Side-chain choices in a minibinder against a fibronectin type-III domain

A surface that mixes oily side chains with charged ones poses a chemical problem: a binder must cover the nonpolar parts without stripping water from polar groups that it cannot pair with. The target here, a fibronectin type-III domain-containing protein from Cytophagales, presents such a surface across its strands and loops.

The target sequence is: MKSWAIMLVWCCLSVMGCDTDEAEFPELIAGNAQQLGTTSVVLEAEIKETGSVRPIRYGFLWSTSAGIQIFNAPNKLDLGETSEKRKYSVRIESLVSGTQYFVRAFAANQDYSKIYYSNEITFTTLN

The starting design is an 88-residue helical minibinder: SIRERIRNMLKFMIMLYDGKNKDEVKRLLDEILRDDLKDPDRALRILRRVRELVDEDDEVTEDNKEFLRELIEEIEKKVRELKEEMEQ

The predicted pose of the binder on its target:
Amino acid sequence: MKSWAIMLVWCCLSVMGCDTDEAEFPELIAGNAQQLGTTSVVLEAEIKETGSVRPIRYGFLWSTSAGIQIFNAPNKLDLGETSEKRKYSVRIESLVSGTQYFVRAFAANQDYSKIYYSNEITFTTLN
Amino acid sequence: SIRERIRNMLKFMIMLYDGKNKDEVKRLLDEILRDDLKDPDRALRILRRVRELVDEDDEVTEDNKEFLRELIEEIEKKVRELKEEMEQ
């Protein structure tokens, strides 16, 4: 009885050990603002994981108010789709000088029924 | 399914819309949802009207208008794909 149960547990562990180790959901990191100017900035992010459902849509959100979500951000940029992990960046222009902004990267499934966010970063444009 | 994806995108647009025309946009998009896409050509005509309401809405930022226009275009593509499936 015990040796039969041990063999079953061993077989289950062997089958589980053959699993593809894949994150279930997208994971994103927003980097610090780069090339900060009076009216411009370079935003950087990385898709660390795409999740199991691909392709995903991705981009940036920014606002002068913290607590960004896609529904409340007055500034949204969709950069398209990817099926792969990637680093990405964009140059944002036409910002207001001397102004604090908040930023999140986002990912979404193709029908936007699920939205995923990075950490929130902040920067202040130069005077 | 492609119908489910279209429904989800329509609901997303209803939630996303923040301008002066939000009630009319919601009414129009709900009309597509109630029809359950039985008439894809009607859905495409409704989406054209929604695009007009987006373009004229001075309470929507230009960045949000562009996001909404892209979303409308993606929905239209999926409605045309559904129409092709229905014709097979």

All structures and outcomes here come from computational prediction, and none has been confirmed by experiment. Each design makes one mutation in the parent, the best design so far, and replaces it only by ranking better.

What happens on mutating Asp63 to Gly in the binder's fourth helix, where the aspartate only grazes target Trp62, Pro74, Asn75 and Lys76? Predicted affinity rises, and this design becomes the parent. Glycine just brushes Lys76, and binder Asn64 loses contact with target Pro74. The benefit may come from removing a carboxylate that has no firm partner at the interface.

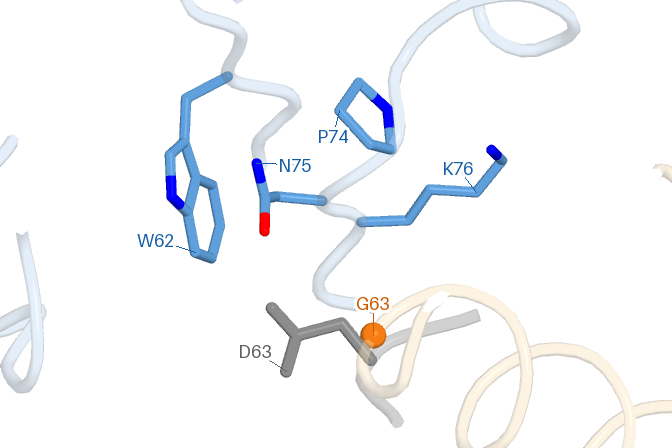
Asp63 to Gly near target Trp62, Pro74, Asn75 and Lys76, with the old side chain gray, the new one orange and target residues blue. In every panel, a dashed line is a polar contact in that particular model; the text goes by what most predictions agree on, which may be fewer bonds.

Binder Asp18 lies in a loop with no lasting target contact, so what does Asp18 to Gln do? The design ranks worse, and aspartate stays. Glutamine does not engage the target either, so the contacts leave this result unexplained.

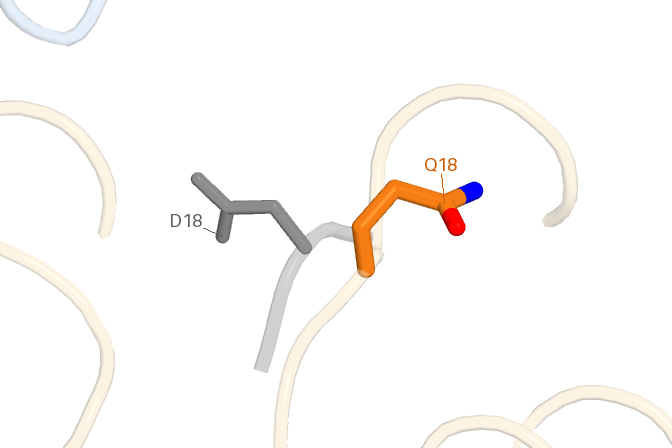
Asp18 to Gln, with no target residue near enough to draw.

How does Phe67 to Tyr fare, given that this fourth-helix ring rests against target Lys76, Asp78 and Tyr112? The predicted effect is negative, and the parent keeps phenylalanine. Tyrosine still meets Lys76 and Asp78 but loses Tyr112, suggesting that accommodating the hydroxyl draws the ring away from its aromatic partner.

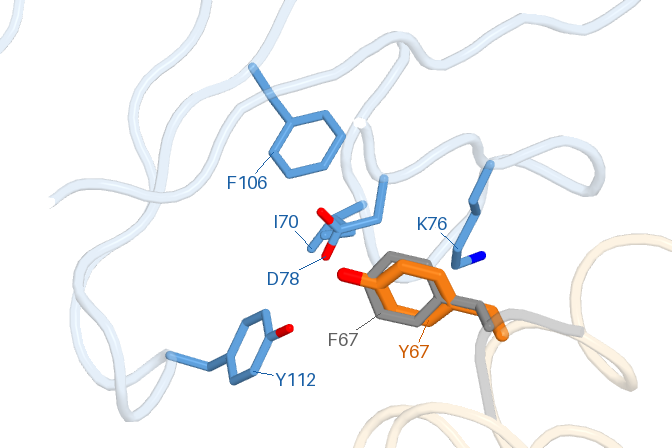
Phe67 to Tyr among target Ile70, Lys76, Asp78, Phe106 and Tyr112.

In the binder's first helix, Leu16 touches target Ile70, Phe71 and Lys76. What follows from Leu16 to Tyr? Predicted affinity falls sharply, and the mutation is dropped. Tyrosine keeps Ile70 and Lys76 but misses Phe71. Binder Arg5 also leaves target Asp111, and binder Thr61 loses its hydrogen bond to the backbone of target Pro74, as though the larger ring levers the binder out of position.

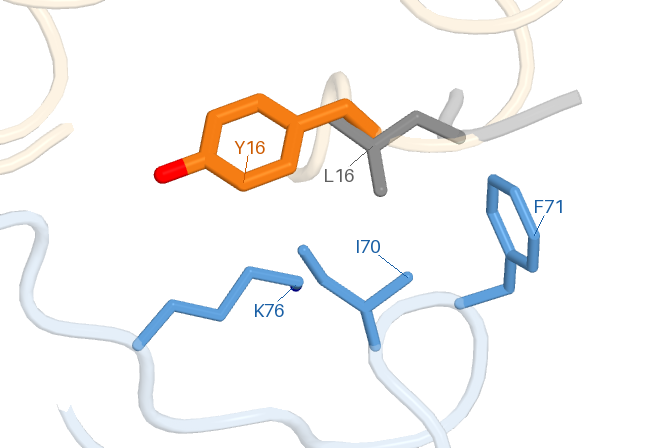
Leu16 to Tyr beside target Ile70, Phe71 and Lys76.

What about Leu71 to Tyr, where the binder's fourth helix leans on target Tyr112? This design is expected to be a much weaker binder, so leucine remains. No reliable bound arrangement emerges, leaving the new contacts unknown. A long ring with a polar tip may not fit the space that leucine fills.

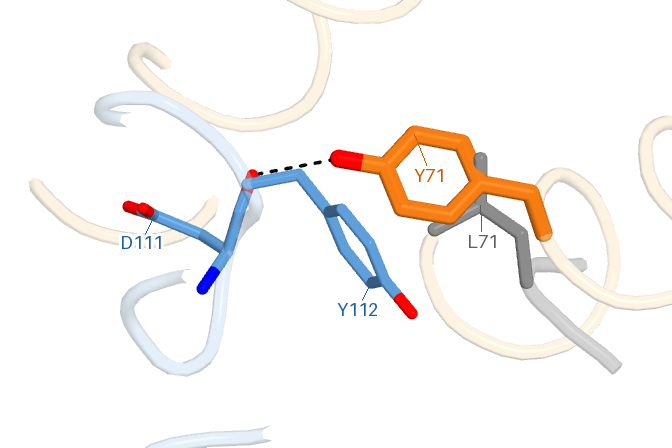
Leu71 to Tyr near target Asp111 and Tyr112.

Binder Asn64, also in the fourth helix, lies against target Lys76 and hydrogen-bonds to it. How does Asn64 to Met compare? It ranks far worse and is set aside. The complex cannot be modelled with confidence. Methionine is longer and lacks the amide, so crowding or lost polar pairing could contribute.

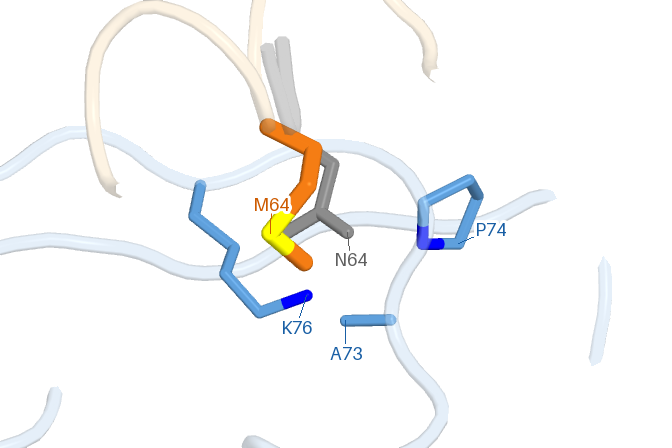
Asn64 to Met beside target Ala73, Pro74 and Lys76.

What is the effect of Phe12 to Tyr, at a first-helix ring nestled among target Ile70, Phe71 and Tyr112? The mutation is predicted to weaken binding greatly and is not kept. The binder's placement becomes uncertain. Since only a hydroxyl is added, a plausible cause is that this nonpolar cluster offers it neither room nor a partner.

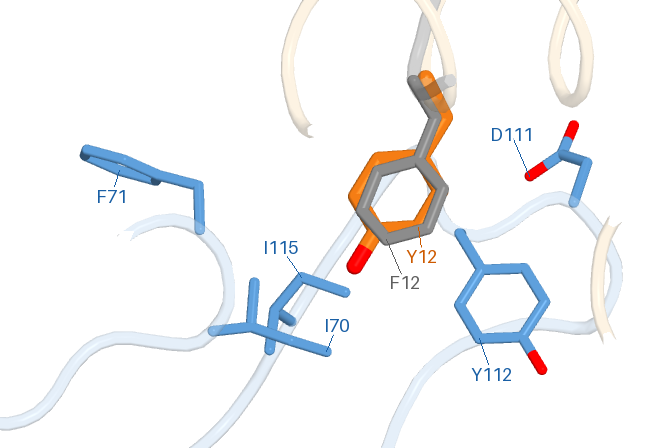
Phe12 to Tyr among target Ile70, Phe71, Asp111, Tyr112 and Ile115.

How does Phe12 to Met, which swaps that ring for a flexible chain, suit the same target cluster? Predicted affinity drops steeply, and phenylalanine stays. Methionine reaches target Phe71 and Tyr112 but not Ile70. Although nonpolar, it probably cannot match the broad, rigid face of a ring.

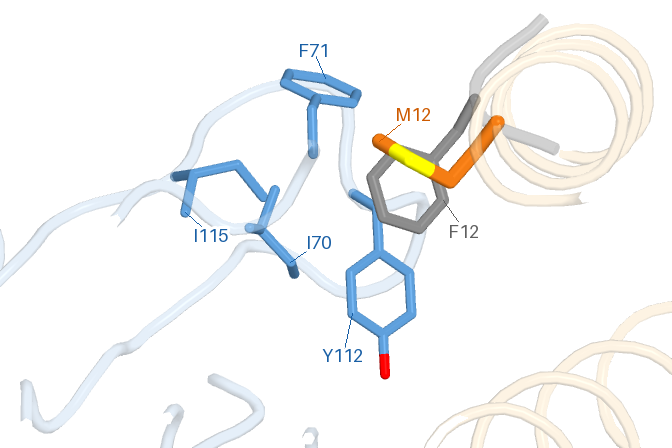
Phe12 to Met with target Ile70, Phe71, Tyr112 and Ile115.

And Phe12 to Leu, which offers those target neighbours a branched side chain? The predicted effect is strongly negative, leaving the parent unchanged. There is no dependable model of the contacts, but the result suggests that this position needs phenylalanine's size and flat shape as well as its oiliness.

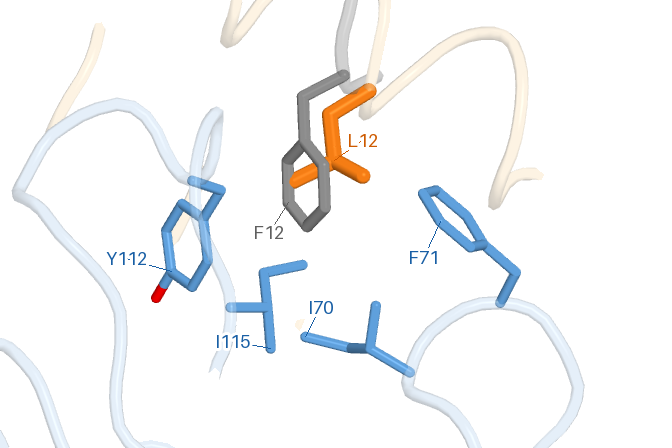
Phe12 to Leu with target Ile70, Phe71, Tyr112 and Ile115.

Early in the first helix, binder Arg5 rests against target Asp111. What does Arg5 to His change? Predicted affinity holds about level, so arginine is retained. Histidine also touches Asp111, while binder Phe12 gains contact with target Ile115 and binder Glu74 with target Arg57. These additions bring no evident benefit, and arginine's charge appears dispensable.

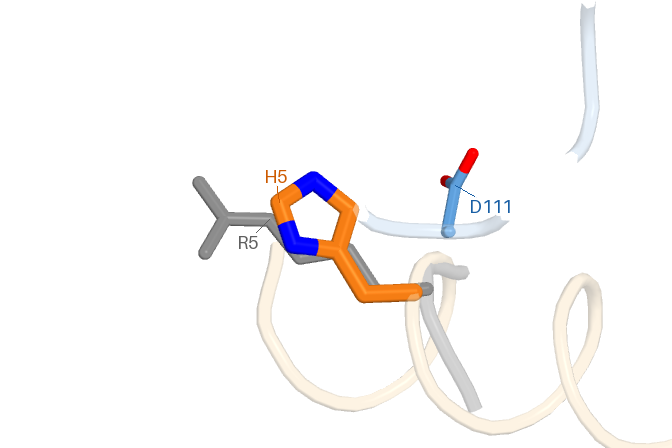
Arg5 to His beside target Asp111.

What comes of Leu16 to Ile, which moves the branch point of the side chain touching target Ile70, Phe71 and Lys76? The design is expected to be a stronger binder and becomes the parent. Isoleucine keeps Phe71 and Lys76 while giving up Ile70, so the contacts alone do not explain the gain. Its shape may simply seat the helix more comfortably.

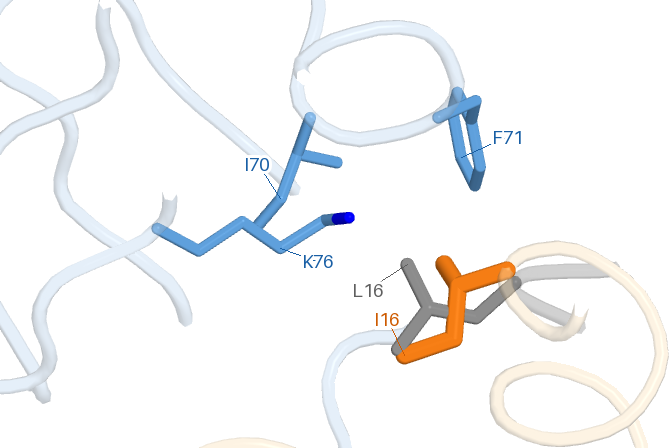
Leu16 to Ile beside target Ile70, Phe71 and Lys76.

In this parent, binder Asn64 still hydrogen-bonds to target Lys76. How does Asn64 to Trp rank? It ranks far worse, and asparagine stays. Tryptophan lies against Lys76 without that bond, binder Ile16 parts from the same lysine, and binder Thr61 loses its backbone partner at target Pro74. The bulky indole seems to push neighbouring contacts apart.

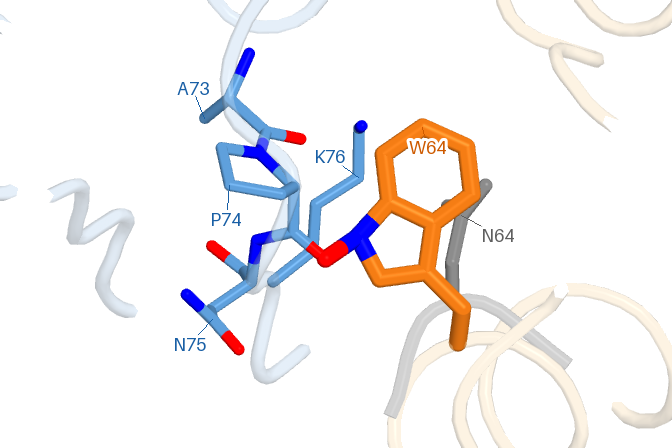
Asn64 to Trp near target Ala73, Pro74, Asn75 and Lys76.

With Ile16 now in the binder and Phe12 still meeting target Ile70, Phe71 and Tyr112, what does Phe12 to Tyr do? Predicted affinity again falls a long way, and the mutation is rejected. As before, no trustworthy complex results. The change one helical turn away apparently does not help accommodate the hydroxyl.

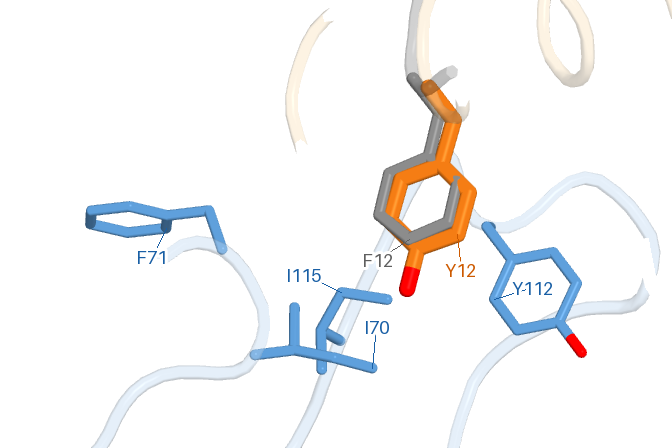
Phe12 to Tyr with target Ile70, Phe71, Tyr112 and Ile115.

Binder Gly63 makes only glancing contact with target Lys76. What results from Gly63 to Tyr? The mutation is predicted to strengthen binding and is carried forward. Tyrosine settles against target Trp62, Leu77 and Ile92 and hydrogen-bonds to the backbone of target Glu93. Next door, binder Asn64 trades a hydrogen bond to target Lys76 for bonds to the backbone of target Ala73 and Pro74, and it rests on that proline again. The likely gain is that an uncharged ring covers a nonpolar patch that aspartate and glycine leave largely unused, while also finding a polar partner.

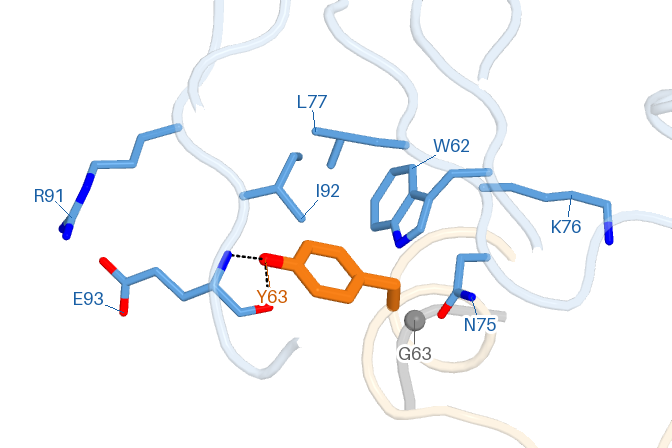
Gly63 to Tyr among target Trp62, Asn75, Lys76, Leu77, Arg91, Ile92 and Glu93.

How does the new parent respond to Arg5 to Asn, at the contact with target Asp111? The predicted effect is roughly neutral, and Arg5 stays. The shorter, uncharged asparagine still reaches Asp111, which again suggests that positive charge adds little here.

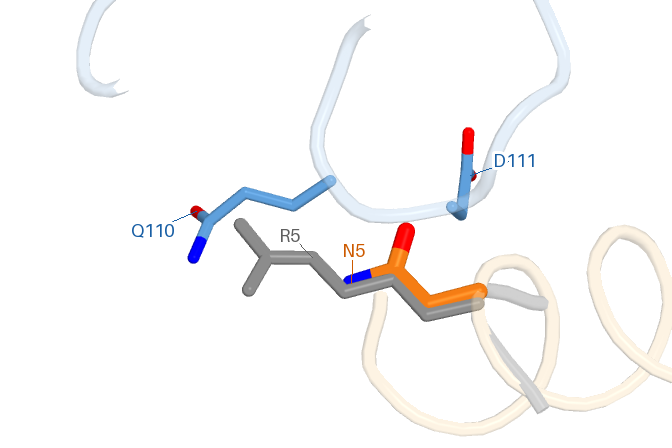
Arg5 to Asn near target Gln110 and Asp111.

What of Arg5 to Pro, which replaces the same neighbour of target Asp111 with a rigid ring? The design ranks about the same and is not adopted. Proline only skims Asp111, so that contact seems to matter little. Proline often disrupts helices, but it may be tolerated this close to the start of one.

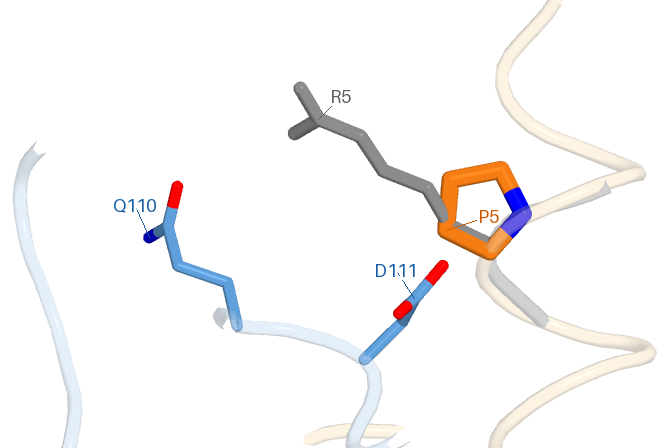
Arg5 to Pro near target Gln110 and Asp111.

Binder Asn8, in the first helix, touches target Asp111 and Ser113 and hydrogen-bonds to the aspartate. What does Asn8 to Arg bring? Predicted affinity is essentially unchanged, so asparagine remains. Arginine forms a salt bridge with Asp111 but lets go of Ser113. The ion pair may only repay the lost contacts and the cost of ordering a long side chain.

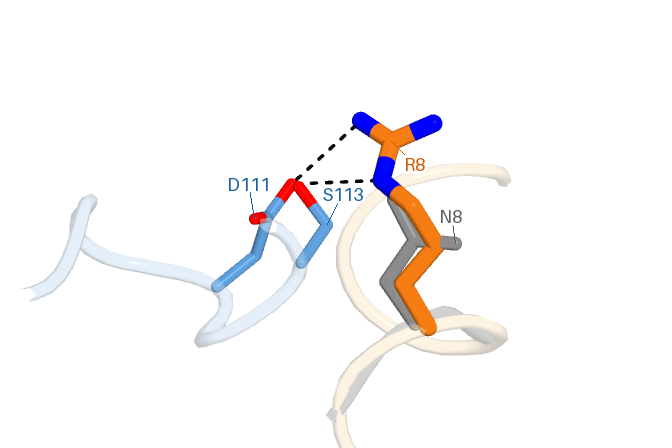
Asn8 to Arg beside target Asp111 and Ser113.

Binder Asn64 now lies along target Pro74, Asn75 and Lys76, with hydrogen bonds to the target backbone at Ala73, Pro74 and Lys76. What happens with Asn64 to Gly? The ranking hardly moves, and the parent stands. Glycine has just a faint contact with Pro74. Binder Thr61 and Tyr63 pick up target Asn75, while binder Phe12 loses target Phe71. The neighbours may compensate for the missing amide. Excess bulk thus looks like the better explanation for methionine and tryptophan, though those mutations are made in different parents.

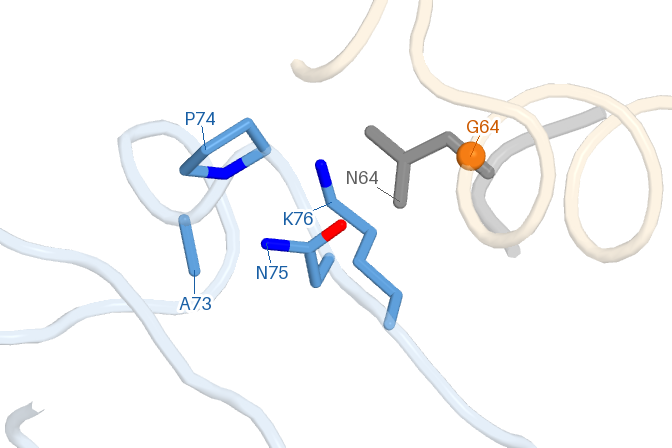
Asn64 to Gly near target Ala73, Pro74, Asn75 and Lys76.

How does Ile16 to Phe fare, where isoleucine contacts target Phe71 and Lys76? The design is expected to be a far weaker binder, and isoleucine is kept. The ring touches target Ile70 and Lys76 but, like tyrosine, misses Phe71. Binder Phe67 gains target Phe106, yet binder Arg5 leaves target Asp111, and binder Asn64 loses its bond to target Ala73 and its packing against Pro74. With no hydroxyl to blame, ring size is the probable fault.

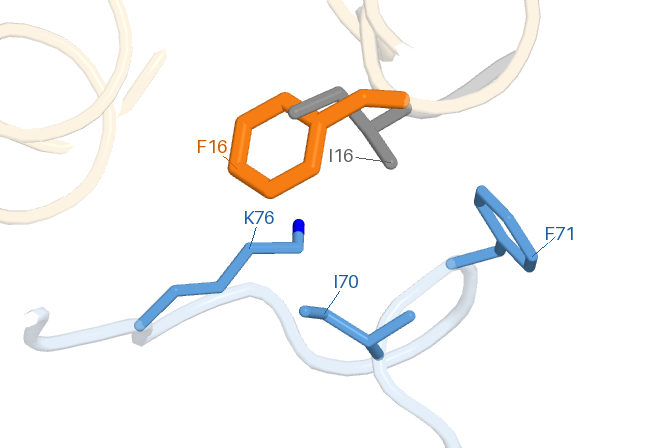
Ile16 to Phe beside target Ile70, Phe71 and Lys76.

The best design overall combines Leu16 to Ile with Asp63 to Tyr, reached by way of glycine. It ranks far better than the start, and its interface is modelled with confidence.

Its sequence is: SIRERIRNMLKFMIMIYDGKNKDEVKRLLDEILRDDLKDPDRALRILRRVRELVDEDDEVTEYNKEFLRELIEEIEKKVRELKEEMEQ

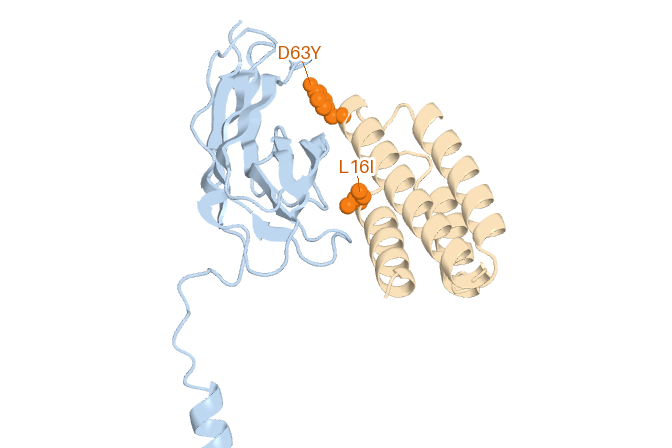
The whole final complex, with the target pale blue, the binder pale orange and the changed side chains, Ile16 and Tyr63, as orange spheres.

For this target, the predictions favor a closely fitted nonpolar core. Binder position 12 does best with phenylalanine against target Ile70, Phe71 and Tyr112, and position 16 with a compact aliphatic side chain, isoleucine ahead of leucine. Binder Phe67 and Leu71 add cover for target Tyr112. Tyrosine at binder position 63 extends the interface onto target Trp62, Leu77 and Ile92 and pairs with the backbone of Glu93.

Around that core, the predictions favor a small residue, asparagine or glycine, at binder position 64. Binder positions 5 and 8, facing target Asp111, tolerate the replacements tried, whereas Asp18 is preferred to glutamine despite lying off the interface. The binder changes to avoid are aromatic rings at 16, large side chains at 64, methionine or leucine at 12, and tyrosine at 12, 67 or 71.